# Reshaping a nanobody against a fruit fly FHA domain

A tyrosine on one of the target's strands stands out at this site, surrounded by side chains from a nanobody's framework and its third binding loop, CDR3. The target is an FHA domain-containing protein from Drosophilinae.

Target sequence: MASLTIKGLPTQVMHTYQVLRIGSDVNDKTLTFCLNDKSIDKLHATLTRYEKGLFLVNESRHGSVSVNGKKVGGPVHITYRDTYRGCVRLRFGHTEALLRVSGSLTG

Starting nanobody: QLQLVESGGGLVQAGGSMRLSCAASGSVSGYVVGWHRQAPGKQRELVAAIFYRGTAYDDSVKGRFTISRDNTKNTVYLQMNSLKVEDTAVYYCARFGGASDPNYAYWGQGTQVTVSS

In silico complex, binder last:
Amino acid sequence: MASLTIKGLPTQVMHTYQVLRIGSDVNDKTLTFCLNDKSIDKLHATLTRYEKGLFLVNESRHGSVSVNGKKVGGPVHITYRDTYRGCVRLRFGHTEALLRVSGSLTG
Amino acid sequence: QLQLVESGGGLVQAGGSMRLSCAASGSVSGYVVGWHRQAPGKQRELVAAIFYRGTAYDDSVKGRFTISRDNTKNTVYLQMNSLKVEDTAVYYCARFGGASDPNYAYWGQGTQVTVSS
């Protein structure tokens, strides 16, 4: 099971092969999370679930994405091995998010 | 409805190269597209993915396979080099769905790749 929670917004459960799109472009109807935060690019990040884990991609031109406090610049693979007590701390610009990952990633 | 058709598979000797194509009936620009494979008796697994601003690969194919996209042709490619017998599988392309998409992914019917020693 995989889900992403951003404070003040509904938790999004991810099915296998689903993509969450995080950004600030109010005109982009494909965004899963549209954030009103100056540190968030129009399309800032994508989080993709597949059979063995997740890919987190910094899609921003100049924005930051962090995994457990460590900034990442390109696609990174997230598995249960990146979890602490079933969670991975993500940050998009200044916005924190919590990724929950169980040992089974089937939806 | 989006249709995906794979082509380019066949028989190749180990050490050889092959390019697979995934033609889409509509735009795949802005979507995550993956190449997957399923060997006999095995579960289907992702081998390569192309994102808006990058690519990622399974460790078993990194450095040997390259995923690419031609948005003007709505086509995604998988260039496979230094092929090994272990790469033998049916290869599928998929366009991943958004969180609110009622379909989780759109799949092609697959193309067989057979690598002989």

All structures and outcomes here are computed predictions, untested by experiment. Numbering runs sequentially along each chain, without an antibody scheme, making that target tyrosine Tyr17. Every swap is in the binder and is made on the running best, initially the starting nanobody.

## Mutant 1

What's the binding verdict on valine in place of Ala56 with alanine in place of Tyr104? Favorable: stronger predicted binding. In CDR2, Val56 keeps alanine's contact with target Phe55 and reaches target Pro75, which binder Phe51 releases. In CDR3, Ala104 gives up tyrosine's contacts with target His15 and Gln18. Neither swap can be credited alone, and both carry forward.

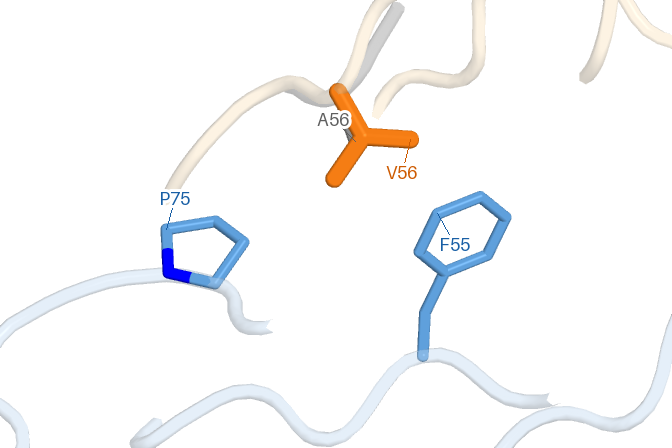
Valine (orange) in place of Ala56 (gray), with target Phe55 and Pro75 (blue). Only one of the repeated predictions is pictured each time, with dashes for its possible hydrogen bonds; the text counts only contacts that most of the models share.

## Mutant 2

Does proline in place of Tyr52 leave the nanobody binding less well than the running best? Yes, far less well in the prediction. Both residues lie against target Leu43 and Glu59, but CDR3 loses its packing on target Thr48 and hydrogen bonds to target Tyr17 and His15. The effect may spread beyond CDR2 in this design.

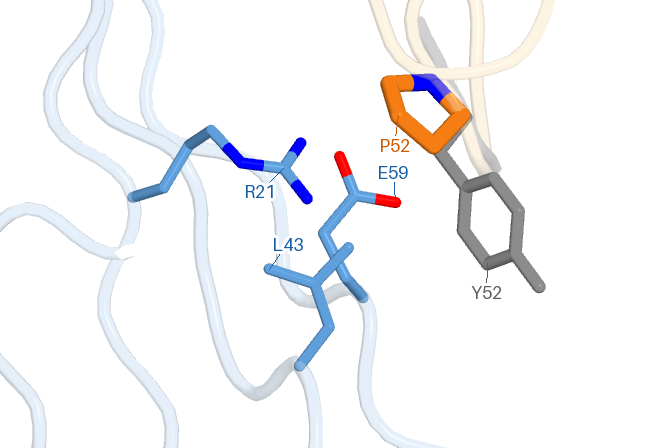
Proline in place of Tyr52, with target Arg21, Leu43 and Glu59.

## Mutant 3

Is lysine in place of Tyr52, with isoleucine in place of Thr55, predicted to strengthen or weaken binding? It is predicted to weaken it. Lysine only grazes target Leu43 and Glu59, where tyrosine packs, and binder position 55 still just brushes target Pro75. Binder Asn103 moves from target His15 to Gln18, and CDR3 loses its Thr48 contact and Tyr17 backbone bond with the target.

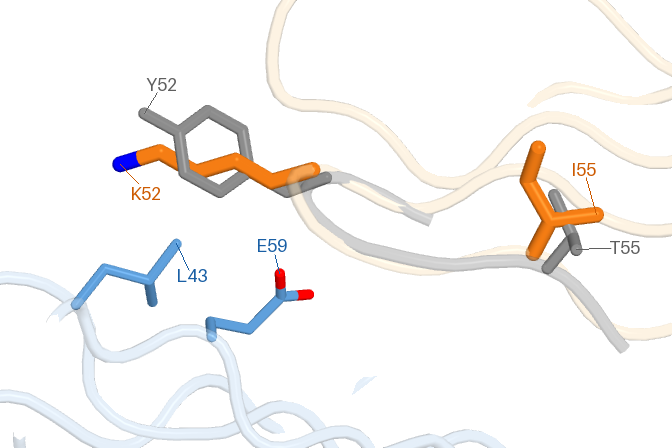
Lysine in place of Tyr52 and isoleucine in place of Thr55, with target Leu43 and Glu59.

## Mutant 4

Would lysine in place of Tyr52 alone make a stronger or weaker candidate? Much weaker, by prediction. Lysine leaves target Leu43 and hardly meets target Glu59, so its opposite charge apparently cannot repay the lost packing. Ile55 seems to soften the loss in mutant 3, though its own contacts don't show how.

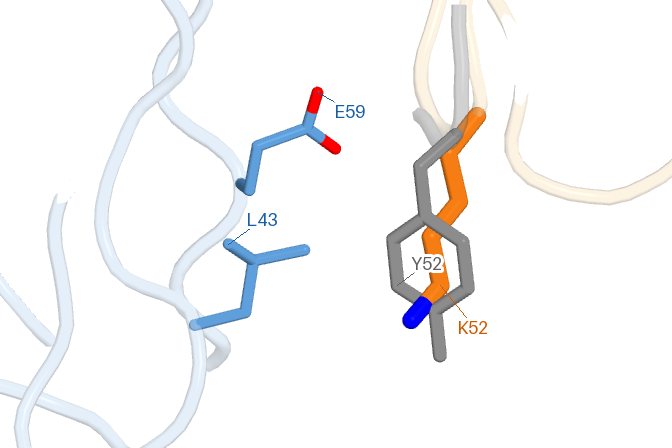
Lysine in place of Tyr52, with target Leu43 and Glu59.

## Mutant 5

What's the verdict on leucine in place of Gly97? Unfavorable: weaker modelled binding. This CDR3 residue keeps its backbone hydrogen bond to target Tyr17 and adds one to target Val19, while binder Asn103 loses target His15. The contacts give no clear explanation, but a side chain may strain a loop shape that glycine adopts easily.

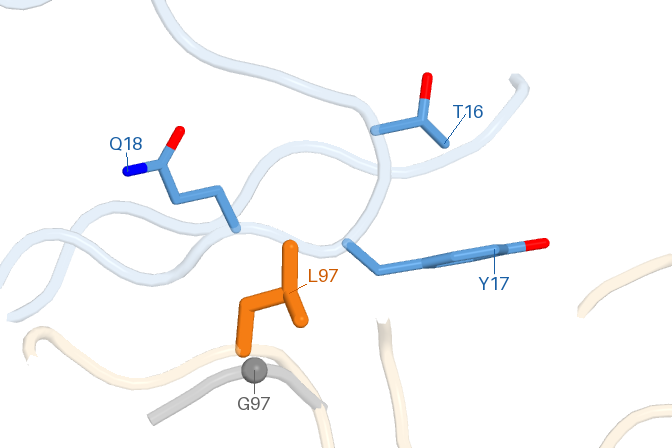
Leucine in place of Gly97, with target Thr16, Tyr17 and Gln18.

## Mutant 6

Does a mutant with lysine in place of Arg53 and leucine in place of Gly54 bind less well? Yes, it is expected to. Lysine loses arginine's hydrogen bonds and packing with target Glu59. Leucine, where glycine makes no lasting contact, meets target Phe55, Pro75, Val76 and His77. The binder shifts, with its Gly30 and Val32 leaving target Arg21 and Val19, so the new packing may come at the old interface's expense.

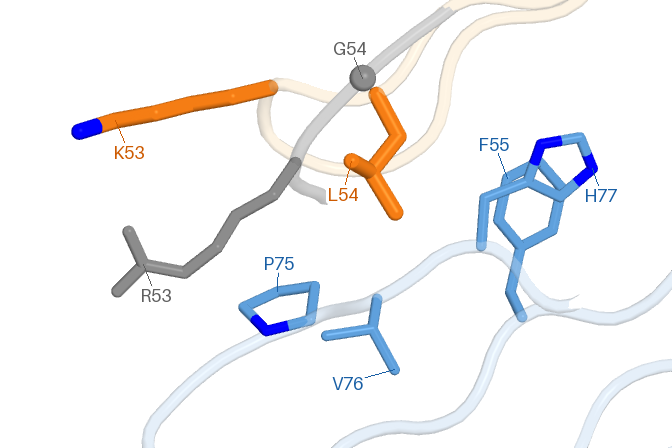
Lysine in place of Arg53 and leucine in place of Gly54, with the old binder overlaid on the new pose beside target Phe55, Pro75, Val76 and His77.

## Mutant 7

Is asparagine in place of Arg53 predicted to strengthen or weaken binding? To weaken it greatly. Asparagine still packs against target Glu59 and bonds to it through the binder's backbone, but arginine's hydrogen bond to the target backbone disappears. Binder Phe96 also leaves target Val19. Arginine's reach may outweigh its unfavorable closeness to the positive target Arg61.

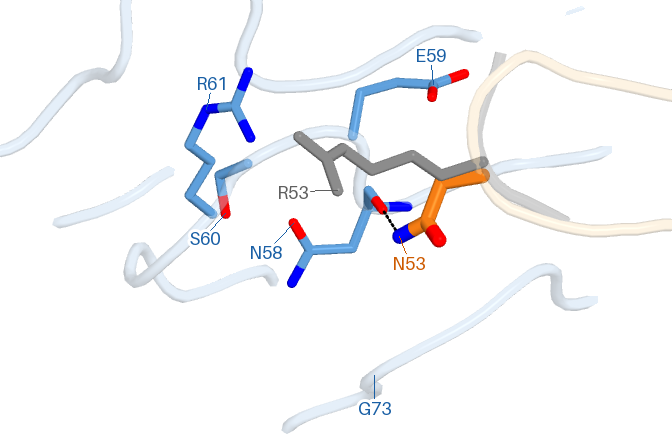
Asparagine in place of Arg53, with target Asn58, Glu59, Ser60 and Arg61.

## Mutant 8

Would isoleucine in place of Val32 make a stronger or weaker candidate? Weaker, the prediction suggests. This CDR1 position still rests on target Val19, and binder Tyr52 gains target Arg21 and Thr46. However, binder Gly30 and Gly97 lose their backbone bonds to target Arg21 and Tyr17. Even one extra carbon may unsettle the fit.

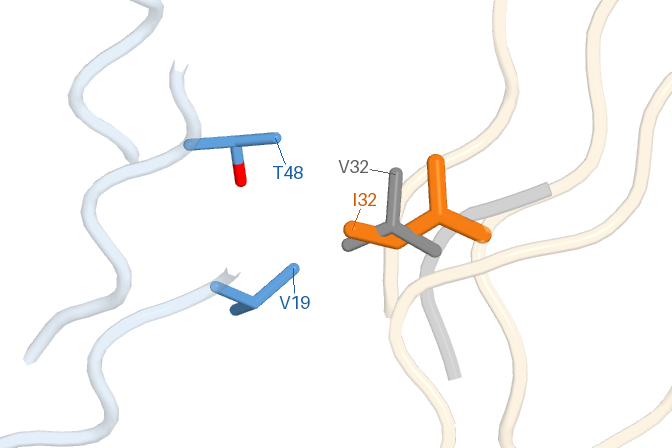
Isoleucine in place of Val32, with target Val19 and Thr48.

## Mutant 9

What's the binding verdict on isoleucine in place of Gly98? Very favorable: much stronger predicted binding. Glycine has no stable partner, whereas isoleucine settles against target Arg21 and Thr30, plausibly covering their nonpolar portions. Binder Leu46 gains a backbone bond to target Glu51, while binder Asn103 releases target His15. Ile98 joins the running best.

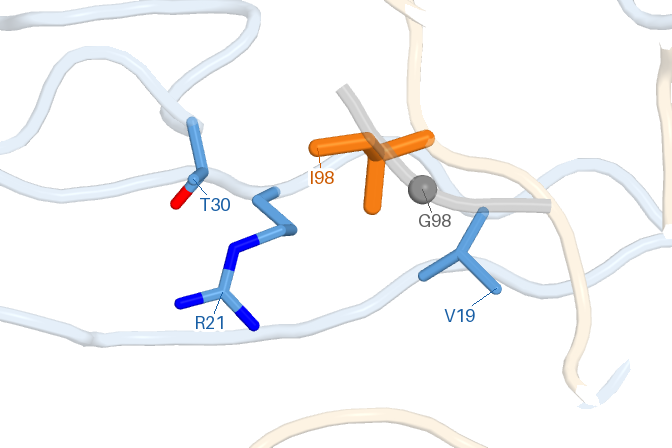
Isoleucine in place of Gly98, with target Val19, Arg21 and Thr30.

## Mutant 10

Does the nanobody bind less well with lysine in place of Val32? Yes, predicted binding is far poorer. Valine sits against target Val19, but the mutant cannot be placed reliably, so its contacts are unknown. A long, charged side chain probably suits this snug, nonpolar spot badly.

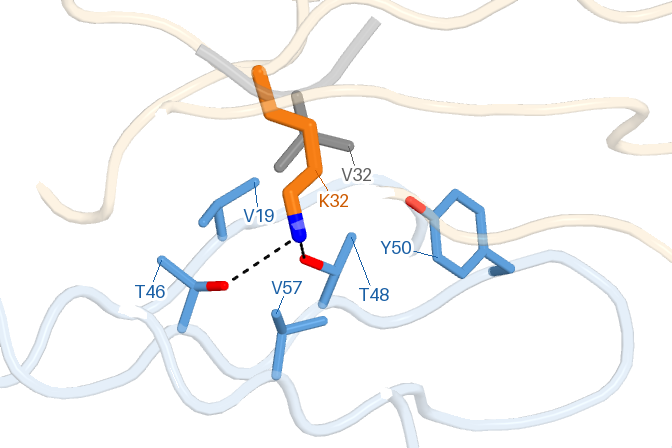
Lysine in place of Val32, with target Val19, Thr46, Thr48, Tyr50 and Val57.

## Mutant 11

Should histidine in place of Arg53, with leucine in place of Phe96, strengthen or weaken binding? The pair is predicted to weaken it sharply. Histidine retains hydrogen bonding with target Glu59, and leucine keeps target Tyr17 and Val19 while trading Thr48 for Tyr50. Binder Tyr52 gains contacts, but binder Gly30 loses its bond to target Arg21, and binder Asp58 its salt bridge to target Lys52. The swaps' effects cannot be separated here.

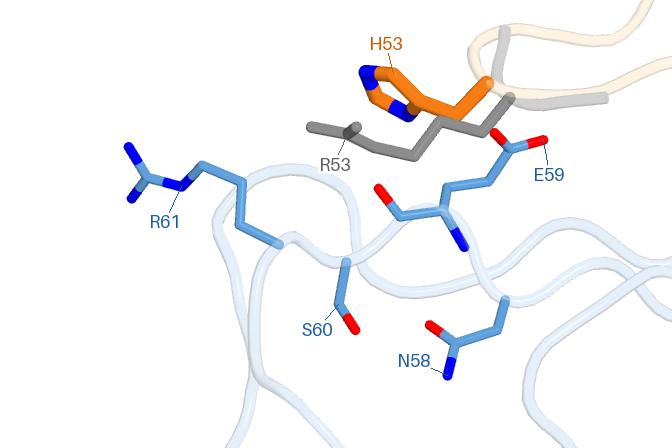
Histidine in place of Arg53, with target Asn58, Glu59, Ser60 and Arg61.

## Mutant 12

Would proline in place of Tyr52 make the present running best a stronger or weaker candidate? Stronger, as computed. Tyrosine now touches only target Glu59, while proline also reaches target Leu43. Only Ile98 distinguishes this from mutant 2, so perhaps a better anchored CDR3 lets the binder benefit from a stiffer CDR2. Pro52 carries forward.

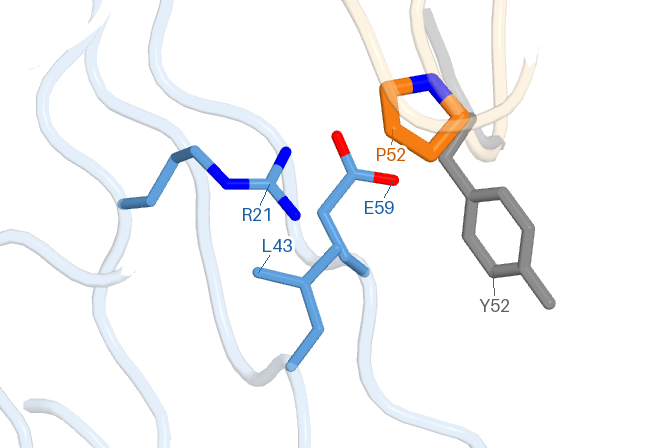
Proline in place of Tyr52, with target Arg21, Leu43 and Glu59.

## Mutant 13

What's the verdict on tyrosine in place of Arg53 with glutamate in place of Phe96? Very unfavorable: much weaker expected binding. No trustworthy pose shows what becomes of the old contacts with target Glu59, Tyr17, Val19 and Thr48. Burying a charge where phenylalanine sits is plausibly costly, but either swap could be responsible.

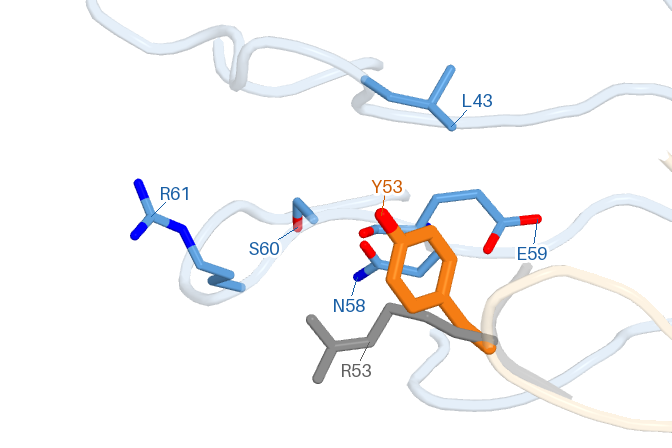
Tyrosine in place of Arg53, overlaid on the earlier design's pose, with target Leu43, Glu59 and Arg61.

## Mutant 14

Does the mutant with valine in place of Ile98 bind less well? No, about as well in the model. Valine preserves the packing against target Arg21 and Thr30, although binder Ala99 leaves target Thr32. The smaller branched side chain seems sufficient, and the running best keeps Ile98.

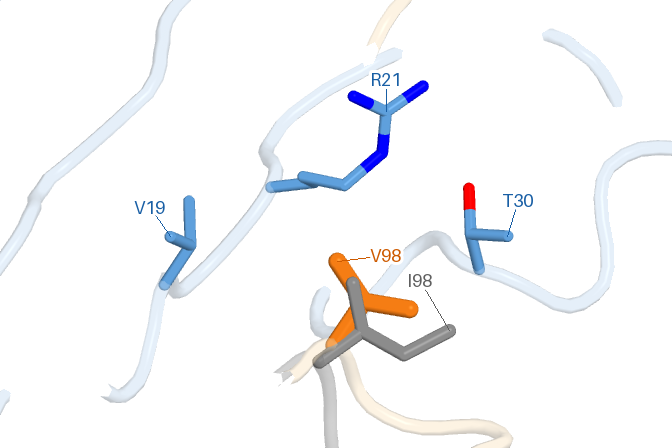
Valine in place of Ile98, with target Val19, Arg21 and Thr30.

## Mutant 15

Is leucine in place of Ser100, with arginine in place of Asn103, predicted to strengthen or weaken binding? To weaken it. Neither original residue now holds the target steadily. Leucine merely skims target Lys29 and Thr30, and arginine finds no lasting partner, so the contacts leave the decline unexplained.

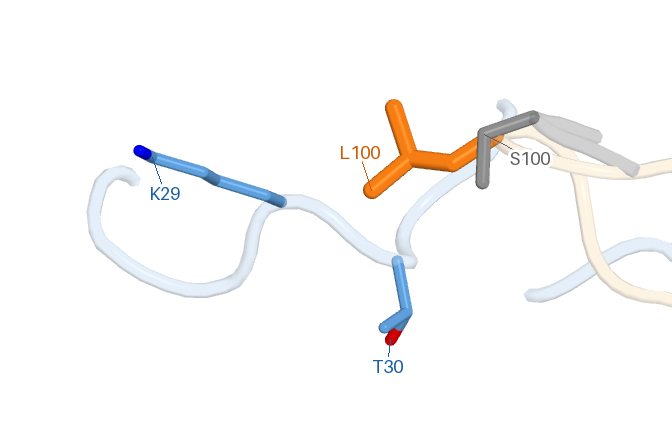
Leucine in place of Ser100, with target Lys29 and Thr30.

## Mutant 16

Would methionine in place of Val32 make a stronger or weaker candidate? Far weaker, the model suggests. Methionine abandons target Val19 for target Thr48 and Phe55. Binder Leu46 loses its bond to target Glu51, and binder Pro52 leaves target Leu43. As with isoleucine and lysine, the side chain seems too large.

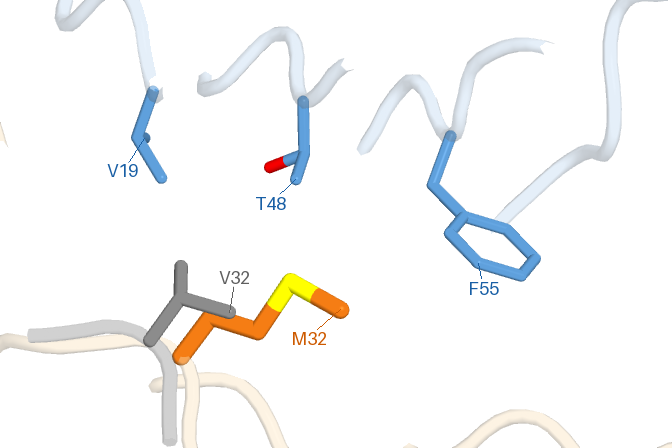
Methionine in place of Val32, with target Val19, Thr48 and Phe55.

## Mutant 17

What's the binding verdict on proline in place of Val56? Very unfavorable: predicted binding falls steeply. Packing against target Phe55 and Pro75 persists, and binder Phe51 even gains target Thr48, so the contacts don't explain it. Proline's restricted backbone and missing amide hydrogen may disturb the nanobody itself.

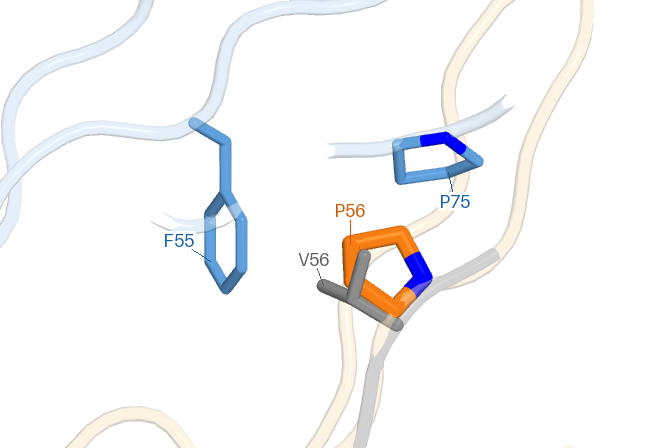
Proline in place of Val56, with target Phe55 and Pro75.

## Mutant 18

Does the nanobody bind less well with tryptophan in place of Gly97? Yes, much less well by prediction. The backbone bond to target Val19 survives, but that to target Tyr17 is lost, and binder Pro52 slips off target Leu43. Together with the leucine result, this suggests a penalty that grows with bulk.

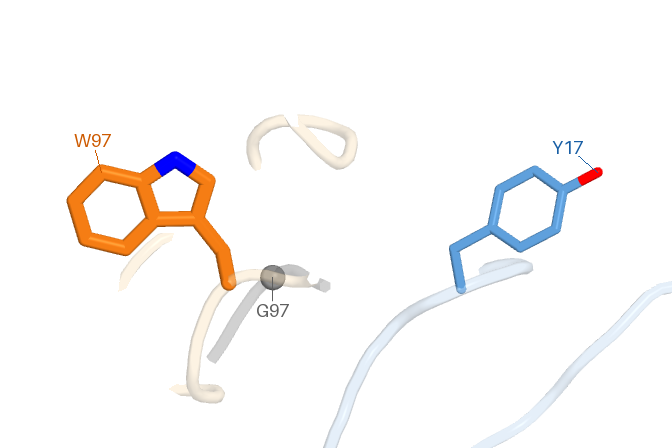
Tryptophan in place of Gly97, with target Tyr17.

## Mutant 19

Should tyrosine in place of Pro52, with leucine in place of Phe96, strengthen or weaken binding? It is predicted to weaken it greatly. Tyrosine keeps proline's partners, while leucine holds target Tyr17 and Val19 but loses Thr48. Binder Asp58 and Ile98 also release target Lys52 and Arg21. This is mutant 9 with only Leu96 added, and it trails the running best by more, suggesting that leucine has its own cost.

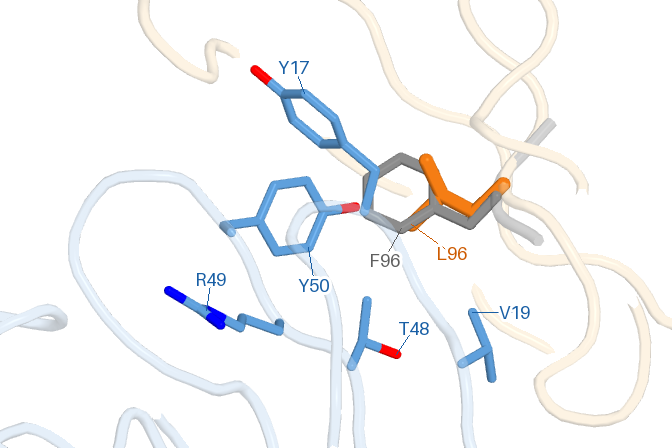
Leucine in place of Phe96, with target Tyr17, Val19, Thr48 and Tyr50.

## What this target wants

The overall best is mutant 12, which carries Pro52, Val56, Ile98 and Ala104 and is predicted to bind far better than the start, with a confidently modelled interface.

Its sequence: QLQLVESGGGLVQAGGSMRLSCAASGSVSGYVVGWHRQAPGKQRELVAAIFPRGTVYDDSVKGRFTISRDNTKNTVYLQMNSLKVEDTAVYYCARFGIASDPNAAYWGQGTQVTVSS

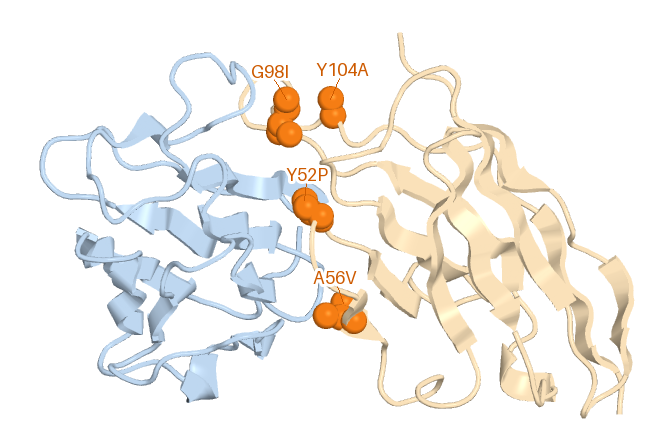
The final complex, with the target pale blue, the binder pale orange and side chains that differ from the start as orange spheres.

The predictions favor a CDR3 that lies along the target strand bearing Tyr17 and Val19. This calls for aromatic Phe96, an unencumbered Gly97 for backbone pairing, and isoleucine or valine at binder position 98 against target Arg21 and Thr30. Binder Val32 supplies compact packing on target Val19, while framework His36 and Trp107 meet target Tyr17.

In CDR2, they favor Arg53 beside target Glu59 and accommodate Val56 against target Phe55 and Pro75, though valine's benefit is never separated from that of Ala104. Binder Pro52 is favored with Ile98 and strongly disfavored with Gly98. Binder Leu46 and Phe51 on target Phe55, and the salt bridge from binder Asp58 to target Lys52, complete the interface, but no swap probes them directly.

The predictions argue against enlarging binder positions 32 and 97, placing lysine at 52 or proline at 56, shortening Arg53 to asparagine and, less certainly, replacing Phe96. They reward new packing most when it leaves the interface's backbone hydrogen bonds intact.